The starting design was an 88-residue minibinder that laid the face of a β-sheet, together with its first helix and the following loop, against a YdhG-like domain-containing protein from Bacillota. All structures and outcomes described here were computed, and none was checked by experiment.

Target sequence: MSPIEEYIKNAPKNQQEMLNSMYYLLKNELCDANEKISYGMPTFYLDENIVHFAGMKNHLGFYPTPGPIAEFSIQLKDYKTSKGAIQFPYDQKLPEDLIKSIITFRKQEILNGKSSD

Starting binder sequence: MRRVLLSNSDLREMAEAEAIKDGETDPDVMFQLKLPGGIYILLTFDLKENKLVEVEVIREADNDELPVTVTKEGNKVTIDYIDPLLDQ

The predicted pose of the binder on its target:
């Protein structure tokens, strides 16, 4: 059992549906990435951390790093955001296409950061 | 009200160590500090700008985000937070 699956099993029951939805979306989009718990949060990484997410009291917190949040600020206008976090309330569906776009952008960021000669 | 006193130079050192551990290429580095009483701080430090850019204070028992104020004076960083269940 992955450490993320264990995290979700131990989460409050009202959070588990959205946590599982995010988990399997990320697992599909980051199929080559590894899974761990960092900073108390489910984390996908490959050589470096890609994204984190966590079950907060009133929302799922998604942490794709500041770059994607700045890039997608217009598309994120209906969500509460900070520089590094996006809040997804449990009473709404995840915006899966938007999250996939954010993940695609994040993957490109990591590749560009490694493109030095 | 509860208060944590930190230095910008120590925060930078923590962020640099975390970036090396995780192989981070992004200048915005996230890391965690655990506090007494089941509280932790999730911090994001910008290594390019040499500054703390985000602070979340979280109660472990229910993962509630607590109200926080961050004050920066030179190398001094003060994090003040309130636990509404305790600080009435």
């Amino acid at each position: 059992m992955s450490p993320i699956e264990e995290y979700i099993k131990n989460a409050p029951k009202n959070q588990q549906e959205m946590l599982n939805s995010m988990y399997y979306l990320l697992k599909n989009e980051l199929c080559d990435a590894n899974e761990k718990i960092s900073y108390g949060m489910p984390t996908f990484y490959l050589d470096e951390n890609i994204v984190h997410f966590a079950g907060m009291k009133n929302h799922l917190g998604f942490y794709p790093t500041p770059g994607p949040i700045a890039e997608f600020s217009i598309q994120l206008k209906d969500y509460k955001t900070s520089k590094g976090a996006i809040q997804f309330p449990y009473d709404q569906k995840l915006p899966e296409d938007l999250i996939k776009s954010i993940i695609t952008f994040r993957k490109q960021e990591i590749l560009n950061g490694k493109s030095s000669d | 009200m509860r208060r944590v006193l930190l230095s910008n130079s120590d925060l930078r050192e923590m962020a640099e160590a975390e970036a090396i551990k995780d192989g981070e290429t992004d200048p915005d580095v996230m890391f965690q500090l655990k506090l007494p009483g089941g509280i932790y701080i999730l911090l994001t430090f910008d290594l390019k700008e040499n500054k703390l850019v985000e602070v979340e204070v979280i109660r472990e028992a229910d993962n509630d985000e607590l109200p926080v104020t961050v004050t920066k004076e030179g190398n001094k960083v003060t994090i003040d937070y309130i636990d509404p269940l305790l600080d009435q």

On one side of the interface, binder residues Glu18, Asp22, Met30, Gln32 and Leu42 surrounded Tyr39 in a loop of the target, while the binder loop from Glu24 to Asp26 lay against target Glu48 and Arg106. The sheet covered target Met41, Tyr63 and Pro66 and reached the target loop from Ser82 to Gly84. On the other side, the binder segment from Ile58 to Asp64 met target Met56 and Lys57. Each variant was built on and compared with the best design so far, called the reference.

The first variant carried E18Y in helix 1, where the glutamate had hydrogen-bonded to target Tyr39 and rested against it. The edit was predicted to be harmful. The binder could no longer be placed with confidence, so new contacts could not be assigned, although a rigid ring may have fitted poorly beside the target tyrosine.

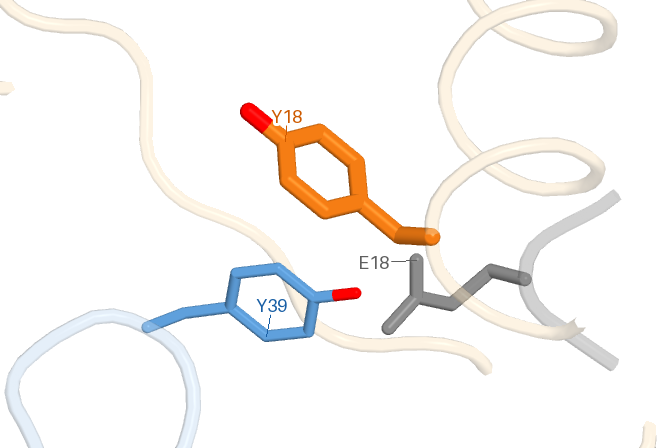
E18Y beside target Tyr39, with the old side chain in gray, the new one in orange and the target in blue. Only one of the repeated predictions is pictured each time, with dashes for its possible hydrogen bonds; the text goes by what most predictions agree on, which may be fewer bonds.

Y40K replaced a tyrosine in binder strand 3 that only grazed target Tyr39. This edit was predicted to be helpful, and the variant became the reference. Lys40 formed a hydrogen bond to the backbone of Tyr39, suggesting that a slender, flexible donor could reach a part of the target loop that the ring had left unused.

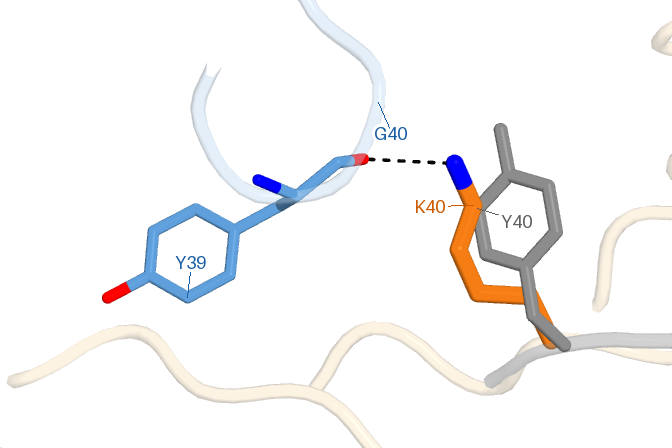
Y40K with target Tyr39 and Gly40.

E18I put isoleucine in place of the helix glutamate that bonded to and leaned on target Tyr39. It was predicted to be very harmful and was discarded. Ile18 scarcely reached the tyrosine, and binder Asp22 also lost its hydrogen bond to that residue. A short, branched hydrocarbon cannot replace the polar contact, and its introduction seems to have loosened the neighbouring helical turn's hold as well.

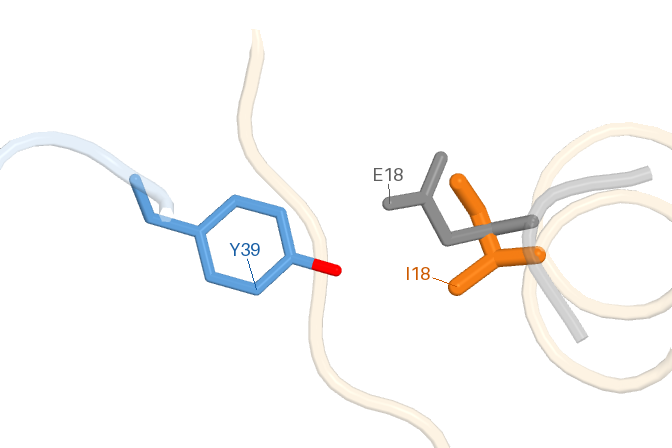
E18I next to target Tyr39.

One turn along the helix, D22R changed an aspartate that was hydrogen-bonded to target Tyr39. The edit was predicted to be harmful, so the reference stood. Arg22 still bonded to Tyr39, and the contacts therefore did not explain the result. The arginine's bulk or positive charge may have been a liability.

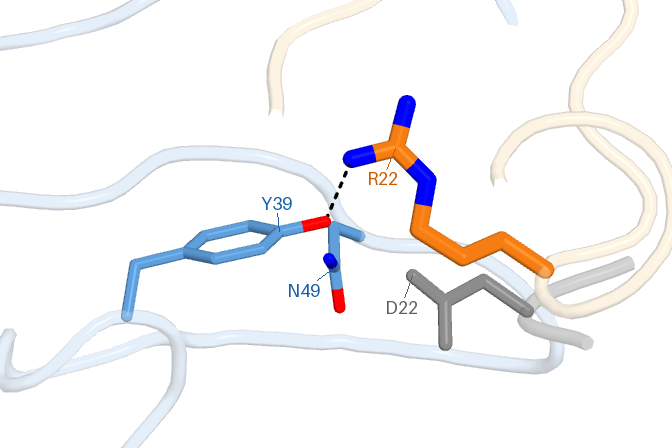
D22R with target Tyr39 and Asn49.

In binder strand 5, E65L altered a glutamate that made only glancing contact with target Met56, His59 and Gln87. Predicted to be helpful, the edit joined Y40K in the reference. Leu65 settled against Met56, probably covering nonpolar surface for which a carboxylate had been a poor partner.

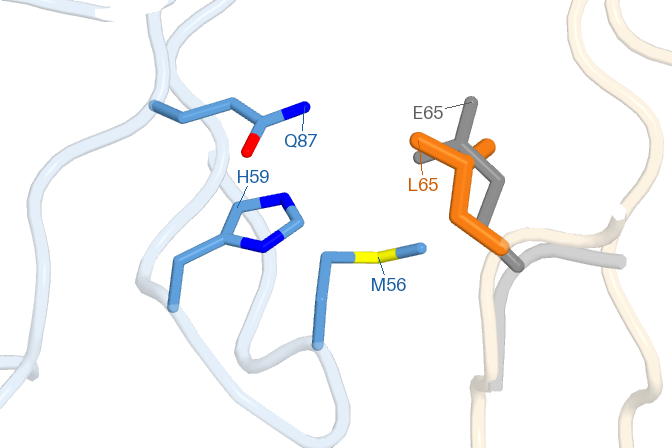
E65L among target Met56, His59 and Gln87.

Q32F introduced a phenyl ring into strand 2, where the reference glutamine lay against target Tyr39. It was predicted to be strongly harmful and was not kept. Phe32 also lay against Tyr39, leaving no clear explanation in the contacts. The position may suit a narrower, polar side chain, since Gln32 had bonded to the target backbone in the starting model.

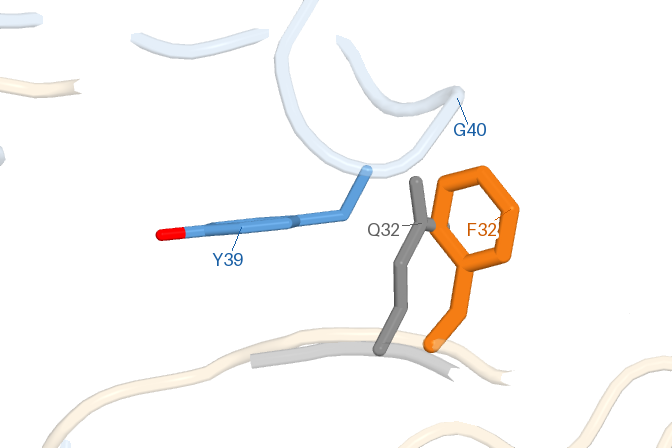
Q32F with target Tyr39 and Gly40.

T25H changed a binder loop residue that hydrogen-bonded to target Glu48 through both its backbone and its side chain. The edit was predicted to be harmless but brought no gain, and threonine was retained. His25 bonded to and pressed against Glu48 without the backbone bond, which apparently amounted to an even exchange.

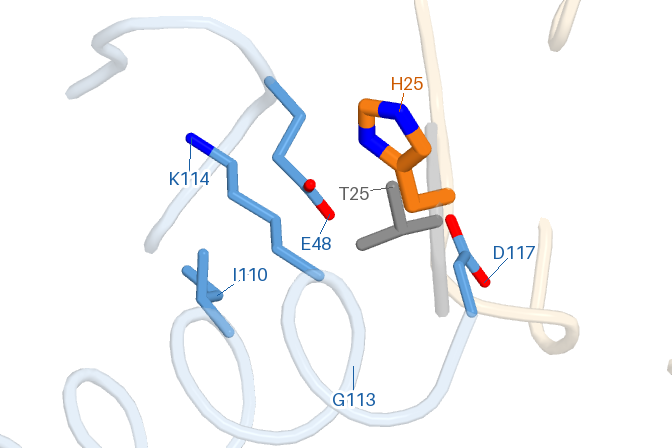
T25H with target Glu48, Ile110, Gly113, Lys114 and Asp117.

D22N converted the helix aspartate that bonded to target Tyr39 into its amide. The change was predicted to be helpful and was carried forward. Asn22 preserved the bond to Tyr39, and nearby binder Glu24 gained a hydrogen bond to target Asn49. Removing a charge without changing size may have let this acidic stretch of the binder sit more comfortably near target Glu48 and Asn49.

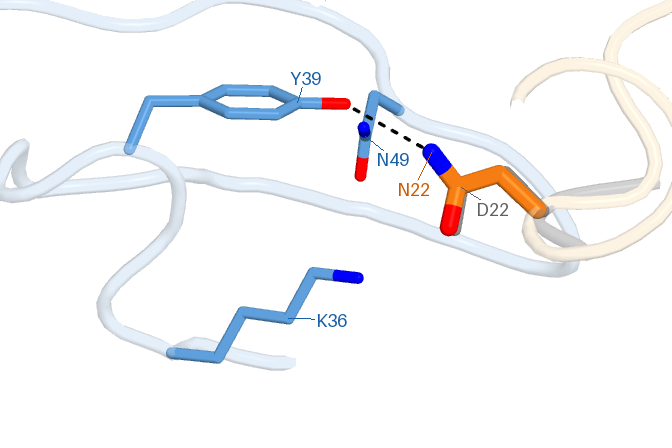
D22N with target Lys36, Tyr39 and Asn49.

E18D shortened by one methylene group the glutamate that bonded to and packed against target Tyr39. It was predicted to be harmful, and glutamate stayed. Asp18 kept both kinds of contact, and others appeared elsewhere, including a bond from binder Glu54 to the backbone of target Lys83. The contacts thus did not account for the decline. Together with the tyrosine and isoleucine variants, the result suggested that both the reach and the polar tip of glutamate mattered.

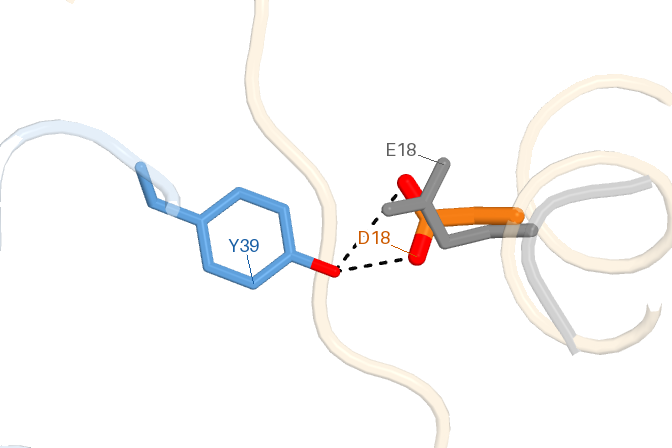
E18D beside target Tyr39.

K40W exchanged the lysine that bonded to the backbone of target Tyr39 for tryptophan. This edit was predicted to be very harmful and was dropped. No reliable arrangement of the complex emerged. As both tyrosine and tryptophan fared worse than lysine, a large aromatic group seemed ill suited to presenting a donor to this stretch of backbone.

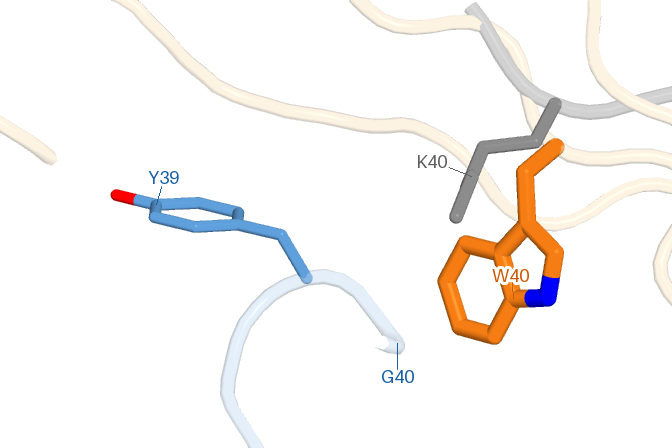
K40W with target Tyr39 and Gly40.

In strand 4, R59Y removed an arginine whose positive charge sat close to that of target Lys57. The edit was predicted to be severely harmful, leaving the reference unchanged. The binder shifted on the target, and Tyr59 came to rest on target Pro12. Binder Glu18 and Asn22 lost their bonds to Tyr39, and new contacts, including a salt bridge from binder Asp28 to target Lys83, evidently did not compensate. The ring may have favored a different, poorer placement, outweighing any relief of charge repulsion.

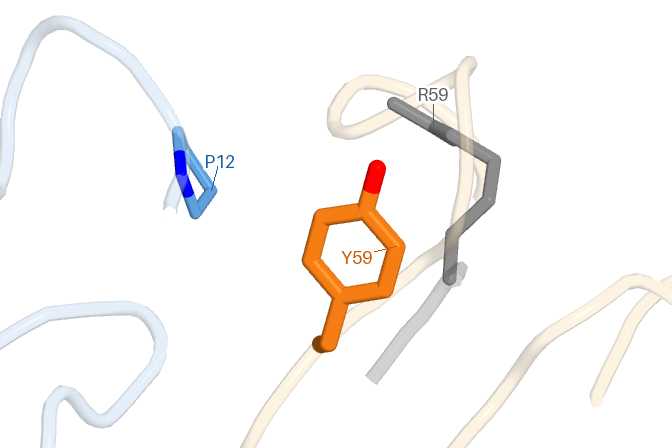
R59Y near target Pro12, with the old binder superimposed on the new pose.

E24K reversed the charge of a binder loop glutamate that lay near target Glu48 and hydrogen-bonded to the backbone and side chain of target Asn49. The reversal was predicted to be harmful and was not adopted. Lys24 lacked the bonds to Asn49 and sat near target Arg106. It appeared to have traded one repulsion for another while giving up useful polar contacts.

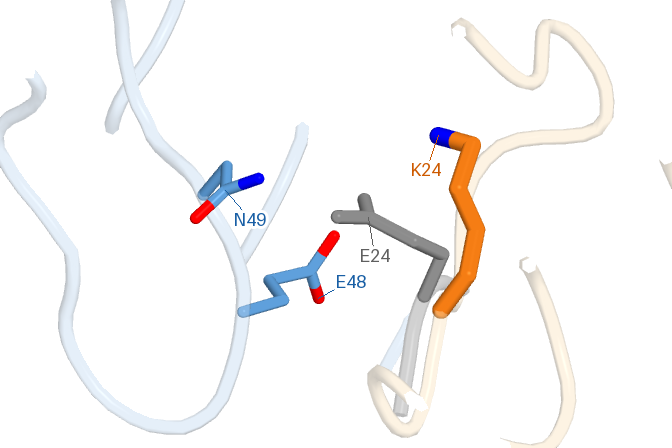
E24K with target Glu48 and Asn49.

E54D shortened a strand 4 glutamate that was hydrogen-bonded to target Ser82. It was predicted to be helpful, and this variant took over as the reference. Asp54 kept the Ser82 bond, nestled against target Lys83 and Gly84, and bonded to the Gly84 backbone. Elsewhere, binder Thr44 gained contact with target Pro66, as did binder Leu65 with target His59. The shorter acid probably allowed the sheet to seat more closely.

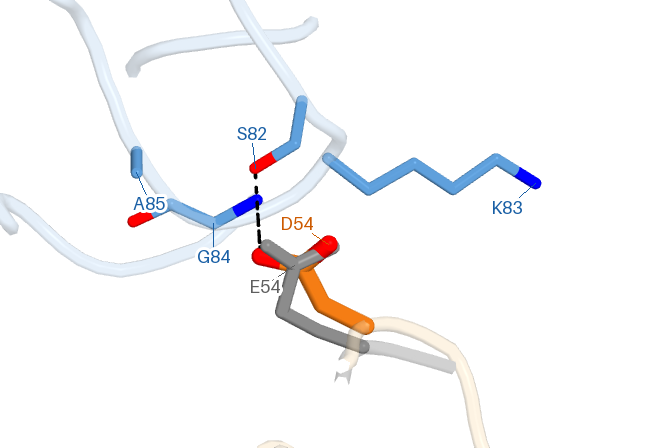
E54D against target Ser82, Lys83, Gly84 and Ala85.

N63Q lengthened a strand 5 asparagine that bonded to the backbone of target Gly55, rested on Met56 and paired backbone to backbone with Lys57. The edit was predicted to be neutral, so asparagine remained. Gln63 lost the Gly55 bond but kept the other contacts, implying that packing and main-chain pairing may have mattered more here than the side-chain bond.

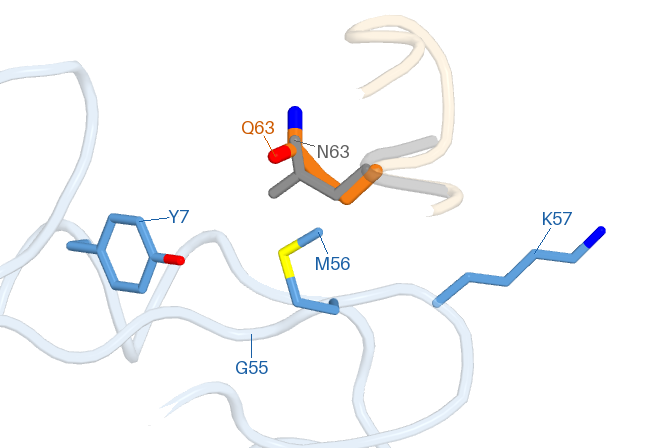
N63Q with target Tyr7, Gly55, Met56 and Lys57.

M30K placed a lysine in strand 2, where methionine packed among target Tyr39, His52 and Tyr63 and bonded to Tyr39 through its own backbone. Predicted to be highly harmful, the edit was rejected. The variant could not be positioned confidently on the target. A likely cause was the cost of burying a charged amine where a nonpolar side chain had filled the space between aromatic rings.

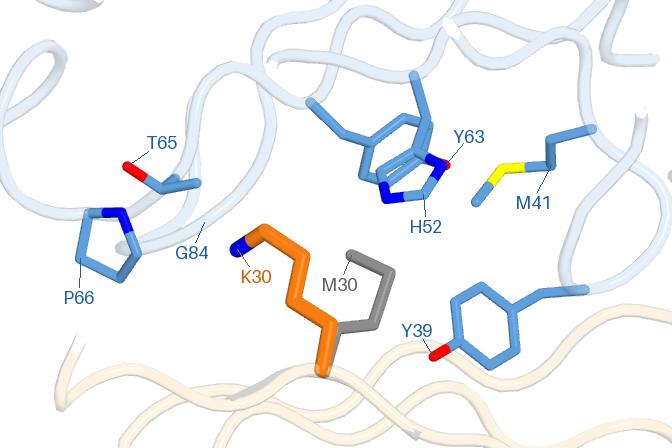
M30K overlaid on the earlier design's pose, with target residues including Tyr39, Met41, His52 and Tyr63.

In the same strand, D28R replaced an aspartate lying against target Pro66. The substitution was predicted to be very harmful, and aspartate was kept. The binder's placement became too uncertain for contacts to be read. Arginine may have been too large for the site or have disturbed the local charge balance, and this variant could not separate the two effects.

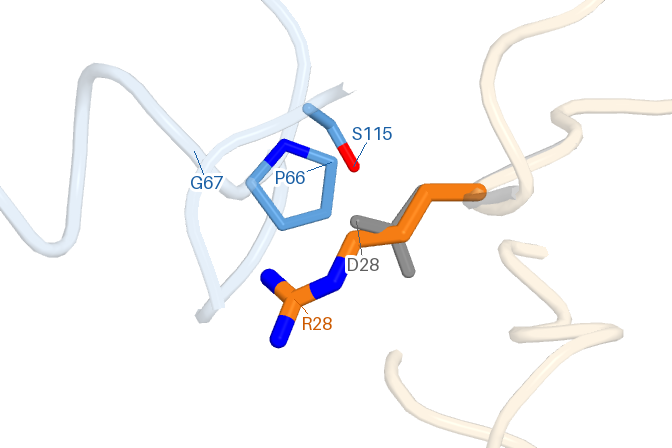
D28R overlaid on the earlier design's pose, with target Pro66, Gly67 and Ser115.

V53M extended a strand 4 valine that only brushed target Pro66 and Lys83. It was predicted to be harmless, with no advantage over the reference, which kept its valine. Met53 made similarly faint contact with the same residues, as might be expected at the rim of the interface.

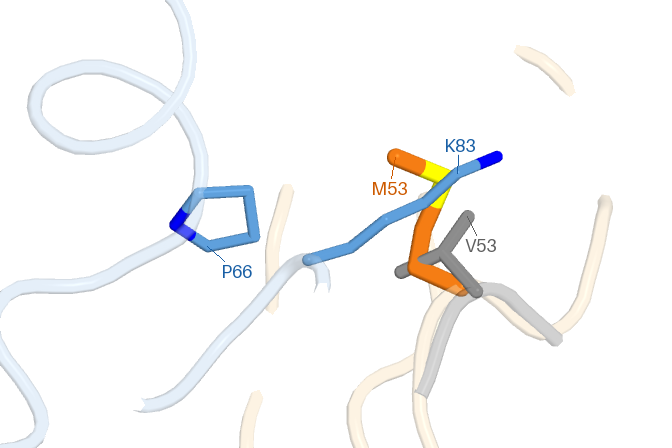
V53M with target Pro66 and Lys83.

The best design overall combined Y40K, E65L, D22N and E54D. Its interface was modelled with confidence and was predicted to be far better than that of the starting design.

Final binder sequence: MRRVLLSNSDLREMAEAEAIKNGETDPDVMFQLKLPGGIKILLTFDLKENKLVDVEVIREADNDLLPVTVTKEGNKVTIDYIDPLLDQ

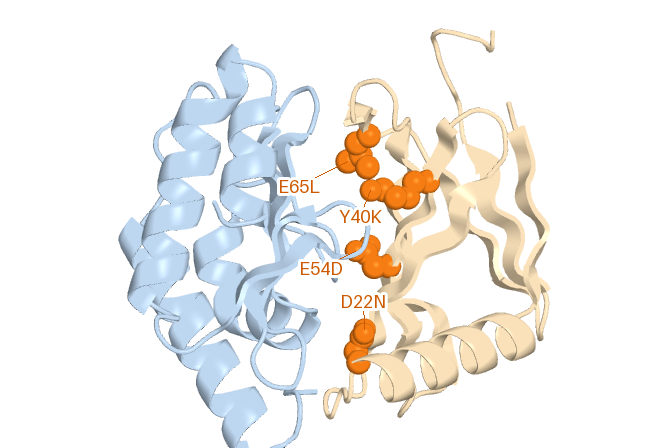
The whole final complex, with the target in pale blue, the binder in pale orange and the side chains that differ from the start as orange spheres.

Taken together, the predictions favored a binder that enclosed target Tyr39 with well-sized polar side chains beside a nonpolar centre. On the binder, this meant a full-length glutamate at position 18, a small neutral amide at 22, glutamine at 32 and a flexible donor such as lysine at 40, with methionine at 30 lying among the target's aromatic rings. Farther along the sheet, they favored a short acid at 54 against the target loop from Ser82 to Gly84, and a nonpolar leucine at 65 near target Met56 and His59. Binder Leu42 and Glu56 on target Tyr63, and the salt bridges to target Lys57 and Arg106, were present in both the starting and final models but were never varied. Binder positions 25, 53 and 63 each tolerated the one substitution tried.

The predictions disfavored aromatic rings at binder positions 18, 32, 40 and 59, shorter side chains at 18, and positive charge at 22, 24, 28 and 30. They also favored keeping binder Glu24 and Arg59 over the replacements tried, even though each lay near a like charge on the target, so an apparent repulsion was not in itself a sufficient reason to change a residue.